The target was A-type ATP synthase subunit F, from Archaea.

Target sequence: MAGMEIVAIGDRDTVIGFKLAGVSSAFEVDDPESAKRILKDVFQMQNVGVVIITEKLADQIRAFIERLTESADLPILIEVPDKTGPKGGPDPIQALIKKAVGIEIKI

Starting nanobody, numbered sequentially along the chain: QVQLVEYGGGSVQAGGYLRLSCVASGSISSFNLMGWYRQAPGKERELVASILSGGSTSYADSVKGRFTISRDNAKNTVYLQMNSLKPEDTAVYYCAAYGIGSSDYDYWGQGTQVTVSS

A model of the two together, with the target as the first chain:
């Protein structure tokens, strides 16, 4: 099987950061209803291994996320801070991606 | 102001094939998710297939193994190859793309009729 796809969902700055880090599908989303629709479709896809979503959006749809991930199957959902983070710079995002997809990932 | 136009519909006998095209008036490279929906008479519109910009796909159970979705960003076109067609596949097929930022900006084509006779 080809490598698993990573999907990111968040505000503009977060999306730019993940695209720079190599995430193939990064959705700029401002509202919880759009986030729910994207998550629902993406969670049905066979080759998506990781979904990254900003904490701000995730907090607005917590119950939906819990239902969506209830069986603990792929994809793995990871929440990240959606702004700020000046004290981490770009390294925290790369660290989160490595942690989300495992230490052994060379891709 | 993206417009989506479907092509390739028509009538075929069961067991036949058709290839649908969805041509966008603007670049589709900005759409992370595009797909095909269908609506048979008296039924609700259903998702048939979808594709992420990274190539991951999803299919309705009823079409798995028979239909293939693909996209060509250089031509601003999304395809649906439909093989081993059944009378149950008869419907109007719609191309769709998720807009950036809000569901209020989702884009839909006008639809193309597919009729499969036994």
């Amino acid at each position: 099987m080809a490598g698993m796809e990573i999907v990111a969902i968040g505000d503009r700055d977060t999306v730019i950061g993940f695209k720079l880090a190599g995430v193939s599908s990064a959705f700029e989303v401002d509202d919880p209803e759009s986030a729910k629709r994207i998550l629902k479709d993406v969670f049905q896809m066979q080759n998506v291994g990781v979904v990254i979503i900003t904490e701000k959006l995730a907090d607005q749809i917590r119950a939906f996320i819990e239902r969506l991930t209830e069986s603990a199957d792929l994809p793995i959902l990871i929440e990240v801070p959606d702004k700020t983070g000046p004290k981490g710079g770009p390294d925290p995002i790369q660290a989160l991606i490595k942690k989300a997809v495992g230490i052994e990932i060379k891709i | 102001q993206v417009q989506l136009v479907e092509y390739g519909g028509g009538s075929v006998q069961a067991g036949g094939y058709l290839r649908l095209s969805c041509v966008a008036s603007g670049s589709i490279s900005s759409f992370n998710l595009m797909g095909w929906y269908r609506q048979a008479p008296g039924k609700e519109r259903e998702l048939v297939a979808s594709i992420l910009s990274g190539g991951s796909t999803s299919y309705a159970d009823s079409v798995k193994g028979r239909f293939t979705i693909s996209r060509d960003n250089a031509k601003n076109t999304v395809y649906l190859q439909m093989n081993s067609l059944k009378p149950e596949d008869t419907a109007v097929y719609y191309c769709a793309a998720y807009g950036i930022g809000s569901s209020d900006y989702d884009y839909w084509g006008q639809g193309t009729q597919v009729t499969v006779s036994s």

Every structure and binding outcome described here was computed rather than measured.

The first trial put asparagine in place of the binder's Leu33, glutamine in place of Leu52 and glutamate in place of Ser53. Both leucines had rested on target Phe27, with Leu52 also touching Glu5 and Met45, while Ser53 had hydrogen-bonded to target Ser24 and Ser25. The predicted verdict was strongly destabilizing for binding, and the starting design stayed the running best. No reliable pose emerged, perhaps because polar side chains made poor partners for a hydrophobic patch.

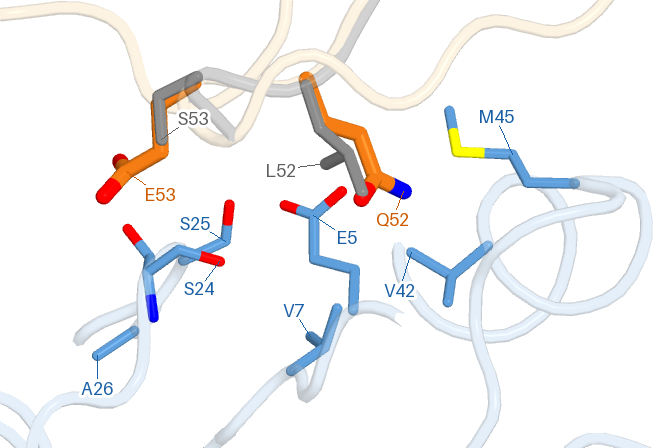
Gln52 and Glu53 overlaid on the earlier pose near target Glu5, Ser25 and Met45, with old side chains gray, new ones orange and target residues blue. These views use one predicted model apiece and draw its polar contacts as dashes; only those that persist from model to model count as bonds in the text.

The second trial put isoleucine in place of Thr57, which had grazed target Met45 and Gln46, and threonine in place of Ser102, which had no consistent partner. Predicted binding held, and neither mutation was kept. Ile57 grazed the same pair and Thr102 just reached target Glu28, so the interface had apparently changed little.

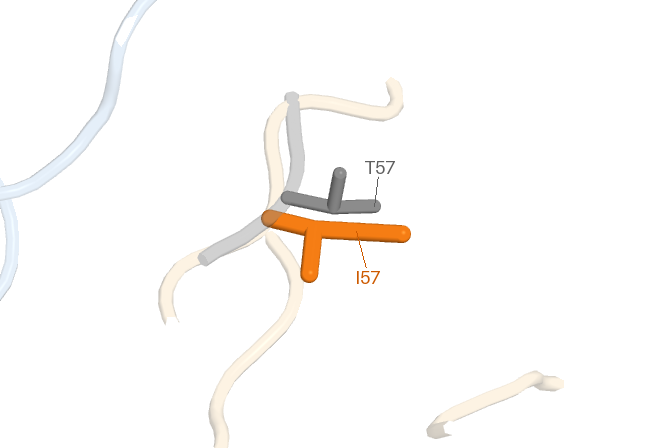
Isoleucine in place of Thr57, with no target residue near enough to draw.

The third trial put serine in place of Asn32, proline in place of Ser53 and arginine in place of Gly101. On the target, Asn32 had hydrogen-bonded to the Ala26 backbone and touched Phe27, Ser53 had bonded to Ser24 and Ser25, and Gly101 had brushed Glu28. The complex was predicted to form more readily, and this became the running best. Pro53 lay against target Ser24, Ser25 and Phe27, Arg101 met Asp30, and Ser32 only skimmed Phe27. Proline may have offset the lost hydrogen bonds by adding packing and stiffening the CDR2 loop, though its effect was not isolated.

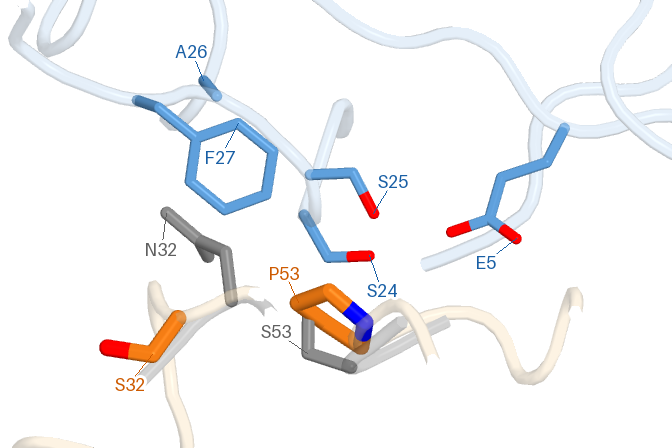
Pro53 and Ser32 beside target Ser24, Ser25, Ala26 and Phe27.

The fourth trial put aspartate in place of Ser58 and tyrosine in place of Arg101. Ser58 had hydrogen-bonded to target Gln44 and touched Met45, and Arg101 had leaned on target Asp30. The computed binding call was a loss, so both were dropped. Asp58 touched Gln44 without the bond, Tyr101 lay on target Glu28, and binder Ser50 lost its bond to target Asp41, although new bonds reached the backbone of target Gln46 and Asn47. Making the binder more negative probably suited this acidic surface poorly.

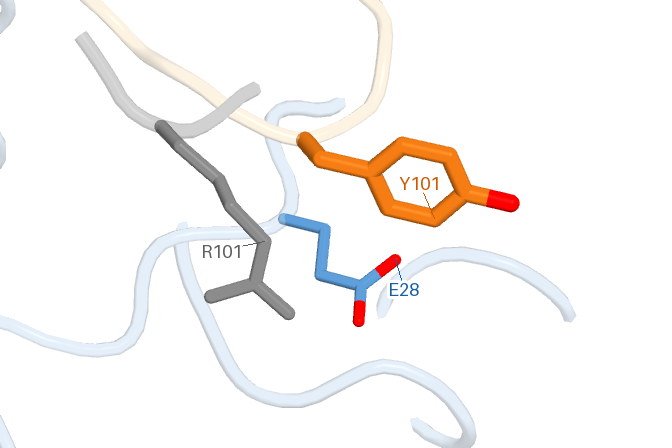
Tyrosine in place of Arg101 near target Glu28, with the old binder overlaid on the new pose.

The fifth trial put serine in place of Tyr98, which had rested on target Ile38, and arginine in place of Ser102, which had brushed target Asp30, Asp31, Ser34 and Arg37. Predicted affinity increased over the running best, and both were carried forward. The binder shifted, and Arg102 formed a salt bridge with target Glu28. Binder Arg101 gained a backbone hydrogen bond to Glu28 and contact with target Val15, despite nearing the like charge of Arg12, while binder Leu33 left target Phe27. Removing the bulky ring and adding a positive charge may together have let CDR3 settle against the Glu28 strand.

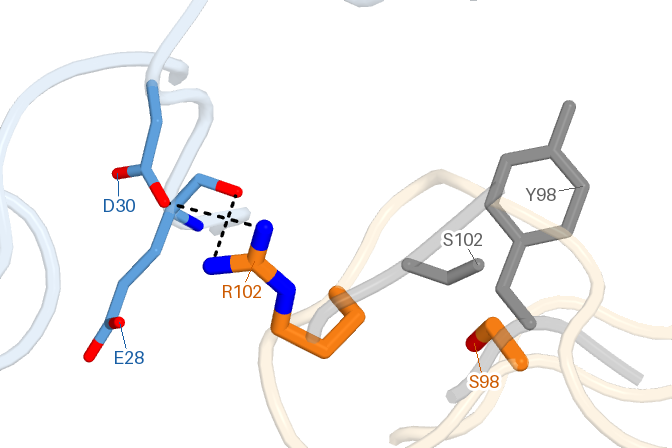
Arg102 and Ser98 with target Glu28 and Asp30, the old binder overlaid on the new pose.

The sixth trial put asparagine in place of Ser58 and glycine in place of Arg101. Ser58 had bonded to target Asp41 and Gln44 and touched Met45. Arg101 had touched target Val15 and Lys19 and held Glu28 by both backbone and salt bridge. Modelled recognition of the target was far poorer than in the running best, which stood. Asn58 kept serine's contacts and Gly101 kept the backbone bond, but both salt bridges to Glu28 vanished, including that of binder Arg102. Those bridges may have mattered in this particular pose, or the larger Asn58 may have carried a cost that the contacts did not reveal.

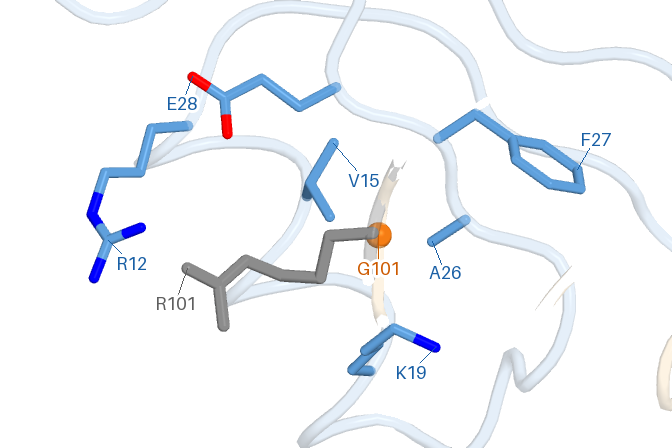
Glycine in place of Arg101 near target Arg12, Val15, Lys19 and Glu28.

The seventh trial put valine in place of Leu52 and lysines in place of Gly55 and Ser56. Leu52 had nestled among target Glu5, Phe27, Val42 and Met45, Gly55 had grazed Glu5, and Ser56 had bonded twice to Glu5 and touched Met45. The mutations were predicted to be strongly destabilizing for binding and were discarded. No dependable pose remained. Valine may have been too short for the patch, and the lysines, though opposite in charge to Glu5, may have crowded the turn.

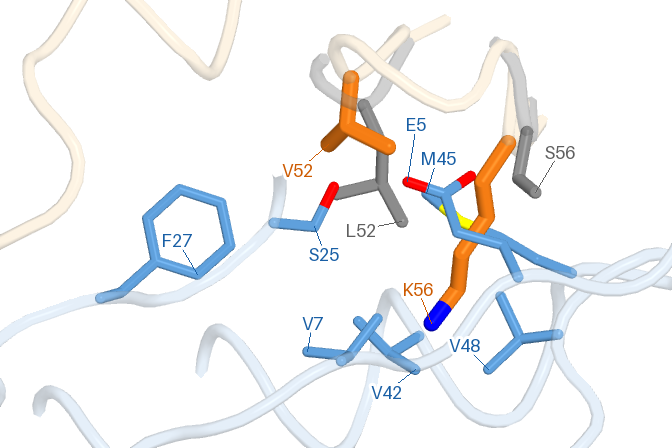
Lys56 and Val52 overlaid on the earlier pose near target Glu5, Phe27 and Met45.

The eighth trial paired valine in place of Leu52, at that same patch, with aspartate in place of Pro53, which had lain on target Ser24 and Ser25. Predicted binding worsened sharply, leaving the running best unchanged. Again the binder could not be placed with confidence. The shared valine suggested that leucine's reach mattered, although an aspartate near target Glu5 could also have been repelled.

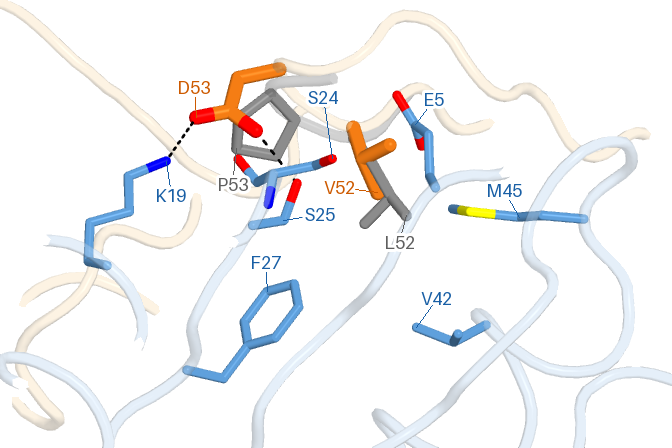
Val52 and Asp53 with target Glu5, Ser24, Ser25 and Phe27.

The ninth trial put asparagine in place of Ser32 and glycines in place of Ser56 and Arg101. Ser32 had lacked a steady partner, Ser56 had engaged target Glu5 and Met45, and Arg101 had gripped target Glu28 while sitting near Arg12. The complex was predicted to form more readily, giving a new running best. In a shifted pose, Asn32 bonded to the target's Ala26 backbone and both glycines kept their backbone bonds. Binder Gly55 and Thr57 gained backbone bonds to target Glu5 and Gln46 respectively, and Leu33 returned to target Phe27. The bonds to target Asp41 and the Glu28 salt bridges were lost, so this pose evidently did not need them. Glycine's flexibility at 56 may have let the CDR2 backbone fit more closely. Gly101 had now accompanied both a loss and a gain, a warning against judging a mutation apart from its companions.

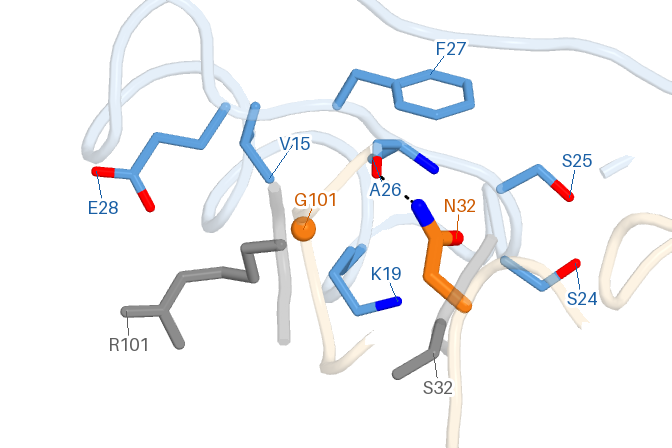
Gly101 and Asn32 near target Lys19, Ala26 and Glu28.

The tenth trial put tyrosine in place of Leu52, which had touched target Glu5, Ser25, Phe27 and Met45, and serine in place of Gly56, whose backbone had bonded to Glu5. The computed call was a large loss, and neither was kept. There was no trustworthy pose to inspect. Since serine at 56 had allowed one before, the likelier cause was a tyrosine ring too large for leucine's niche.

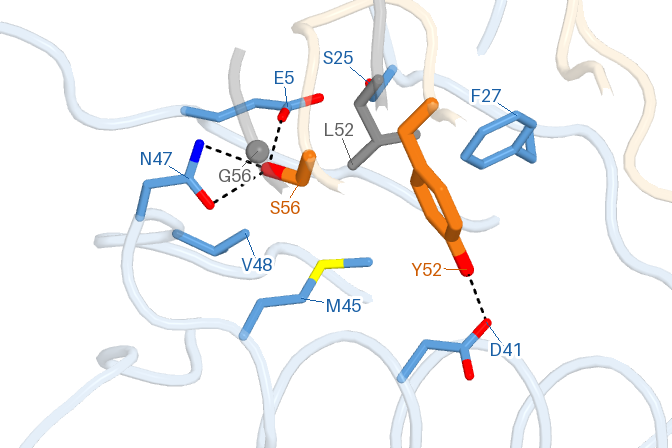
Tyr52 and Ser56 with target Glu5, Phe27 and Met45.

The eleventh trial put tyrosine in place of Gly55, serine in place of Gly56 and proline in place of Ile100. Both glycine backbones had bonded to target Glu5, and Ile100 had rested on target Lys19. Predicted affinity decreased relative to the running best, which was retained. Ser56 added a side-chain bond to Glu5 and touched target Met45 and Asn47, but Tyr55 only grazed Glu5, Pro100 lost steady contact, and binder Thr57 lost its bond to target Gln46. The new side-chain contacts apparently could not repay the lost backbone bonds and packing.

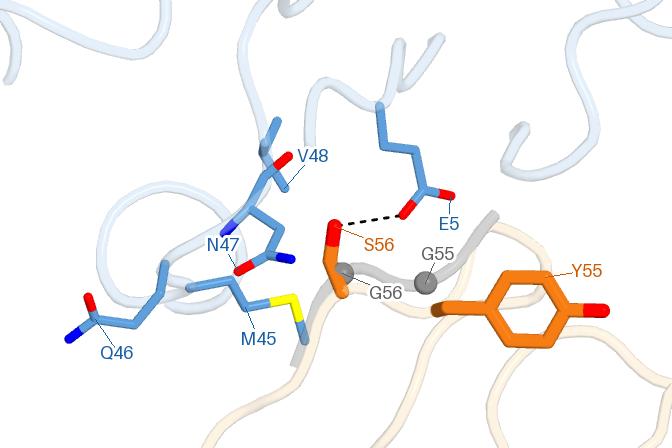
Ser56 and Tyr55 near target Glu5, Met45, Gln46 and Asn47.

The twelfth trial put histidine in place of Gly54, whose backbone had bonded to target Glu5 and Ser25, and tryptophan in place of Ile100, the partner of target Lys19. Modelled recognition was poorer than in the running best, and the variant was set aside. Trp100 spread across target Val15, Ile16 and Lys19, but His54 and binder Leu52 both lost Ser25. A side chain at 54 probably disturbed the turn, at a cost the extra packing did not cover.

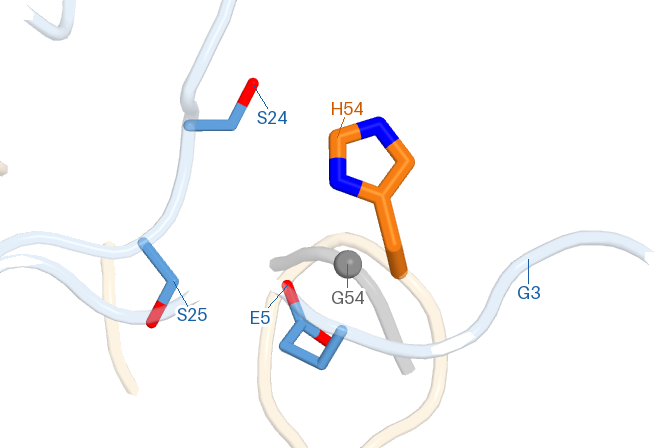
Histidine in place of Gly54 near target Glu5, Ser24 and Ser25.

The thirteenth trial put threonine in place of Ser50, which had skimmed target Met45, and asparagine in place of Tyr59, which had lain on target Gln46. The predicted verdict was neutral for binding, and the running best stayed. Thr50 still skimmed Met45, while Asn59 had no lasting contact, suggesting that the tyrosine's packing had contributed little.

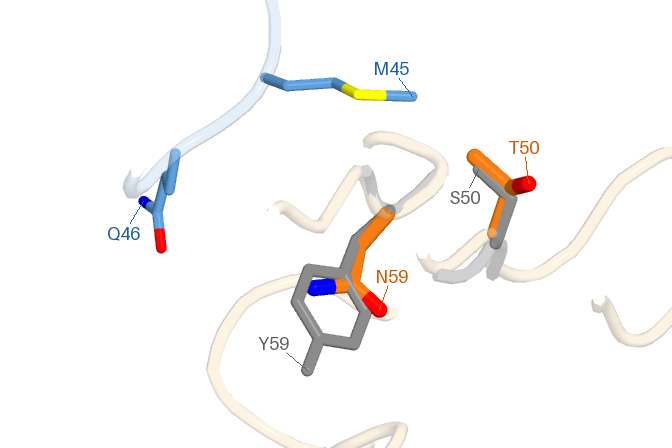
Thr50 and Asn59 with target Met45 and Gln46.

The fourteenth trial put isoleucine in place of Thr57 and phenylalanine in place of Tyr59. Both had met target Gln46, Thr57 by a backbone bond and Tyr59 by packing. Predicted binding improved, and the pair joined the running best. Ile57 kept the bond and also pressed against Gln46, which Phe59 only brushed. Isoleucine had brought no evident gain in the second trial, so it may have helped only once the backbone was anchored there, though phenylalanine could share the credit.

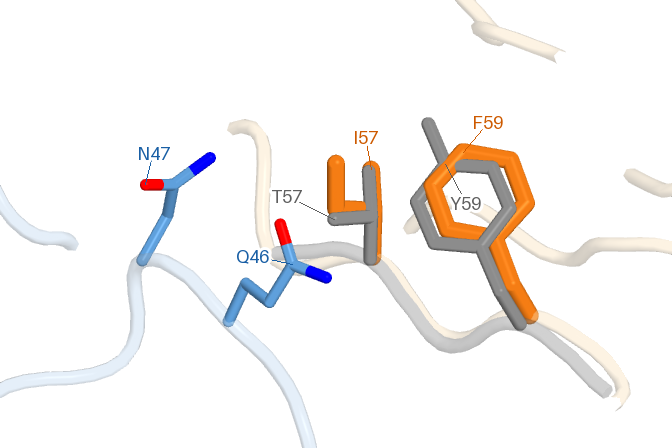
Ile57 and Phe59 beside target Gln46 and Asn47.

The fifteenth trial put serine in place of Gly54, which had bonded to target Glu5 and Ser25, and alanine in place of Ile57, which had held target Gln46. The complex was predicted to form far less readily, and both were rejected. No credible pose was found. Even a small side chain at 54 may have strained the turn, while alanine would have offered Gln46 less surface.

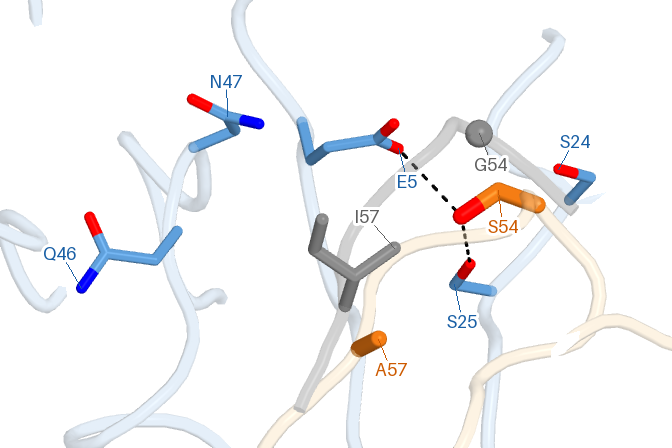
Ser54 and Ala57 with target Glu5, Ser25 and Gln46.

The sixteenth trial put lysine in place of Leu52, leucine in place of Pro53 and threonine in place of Ser103. On the target, Leu52 had covered the Phe27 and Met45 patch, Pro53 had lain on Ser24 and Ser25, and Ser103 had touched Phe27 and Ile38 and bonded to Arg37. The computed call was a large loss, and none was adopted. With no reliable pose the cause stayed uncertain, but burying a charge against a hydrophobic patch was a plausible one.

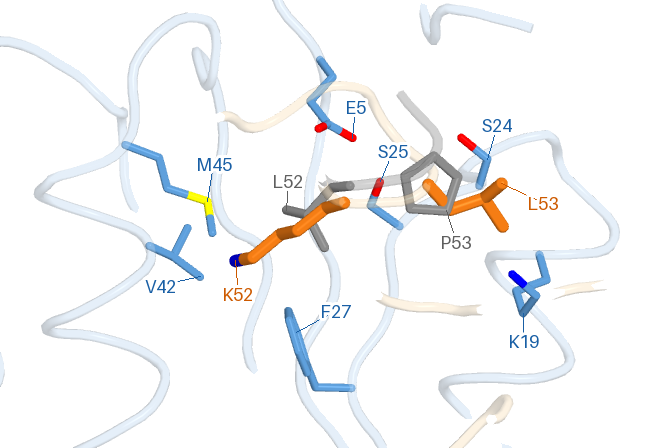
Leu53 and Lys52 overlaid on the earlier pose near target Ser24, Ser25, Phe27 and Met45.

The best design overall came from the fourteenth trial and was predicted to bind far better than the start, with a confidently modelled interface. It differed from the start by Pro53, Gly56, Ile57, Phe59, Ser98 and Arg102.

Final sequence: QVQLVEYGGGSVQAGGYLRLSCVASGSISSFNLMGWYRQAPGKERELVASILPGGGISFADSVKGRFTISRDNAKNTVYLQMNSLKPEDTAVYYCAASGIGRSDYDYWGQGTQVTVSS

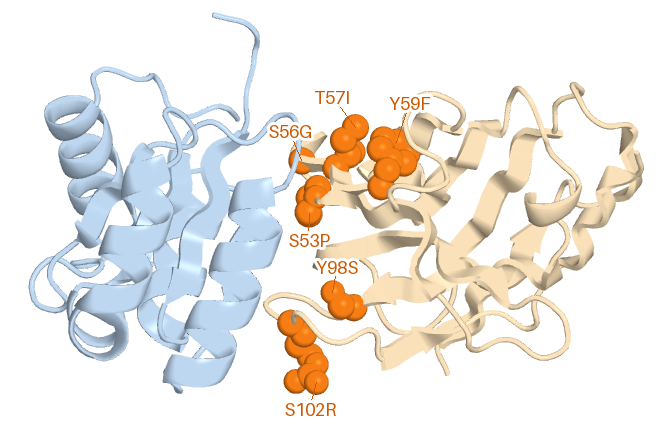
The final complex, with the target pale blue, the binder pale orange and side chains that differ from the start as orange spheres.

The predictions favored an interface carried mainly by CDR2. That meant leucine at 52 against target Phe27 and Met45, proline at 53 on target Ser24 and Ser25, glycines at 54 to 56 offering their backbones to target Glu5, and isoleucine at 57 along target Gln46. In CDR1, polar Asn32 bonded to target Ala26 and hydrophobic Leu33 covered Phe27. In CDR3, Ile100 lay on target Lys19, the Gly101 backbone paired with target Glu28, and the small hydroxyl-bearing Ser103 reached target Arg37. Binder positions 50 and 59 appeared more forgiving. Although mutations always came in groups, the predictions consistently disfavored variants with a shorter, bulkier, polar or charged residue at 52, an acid at 53, or any side chain tried at 54 or 55.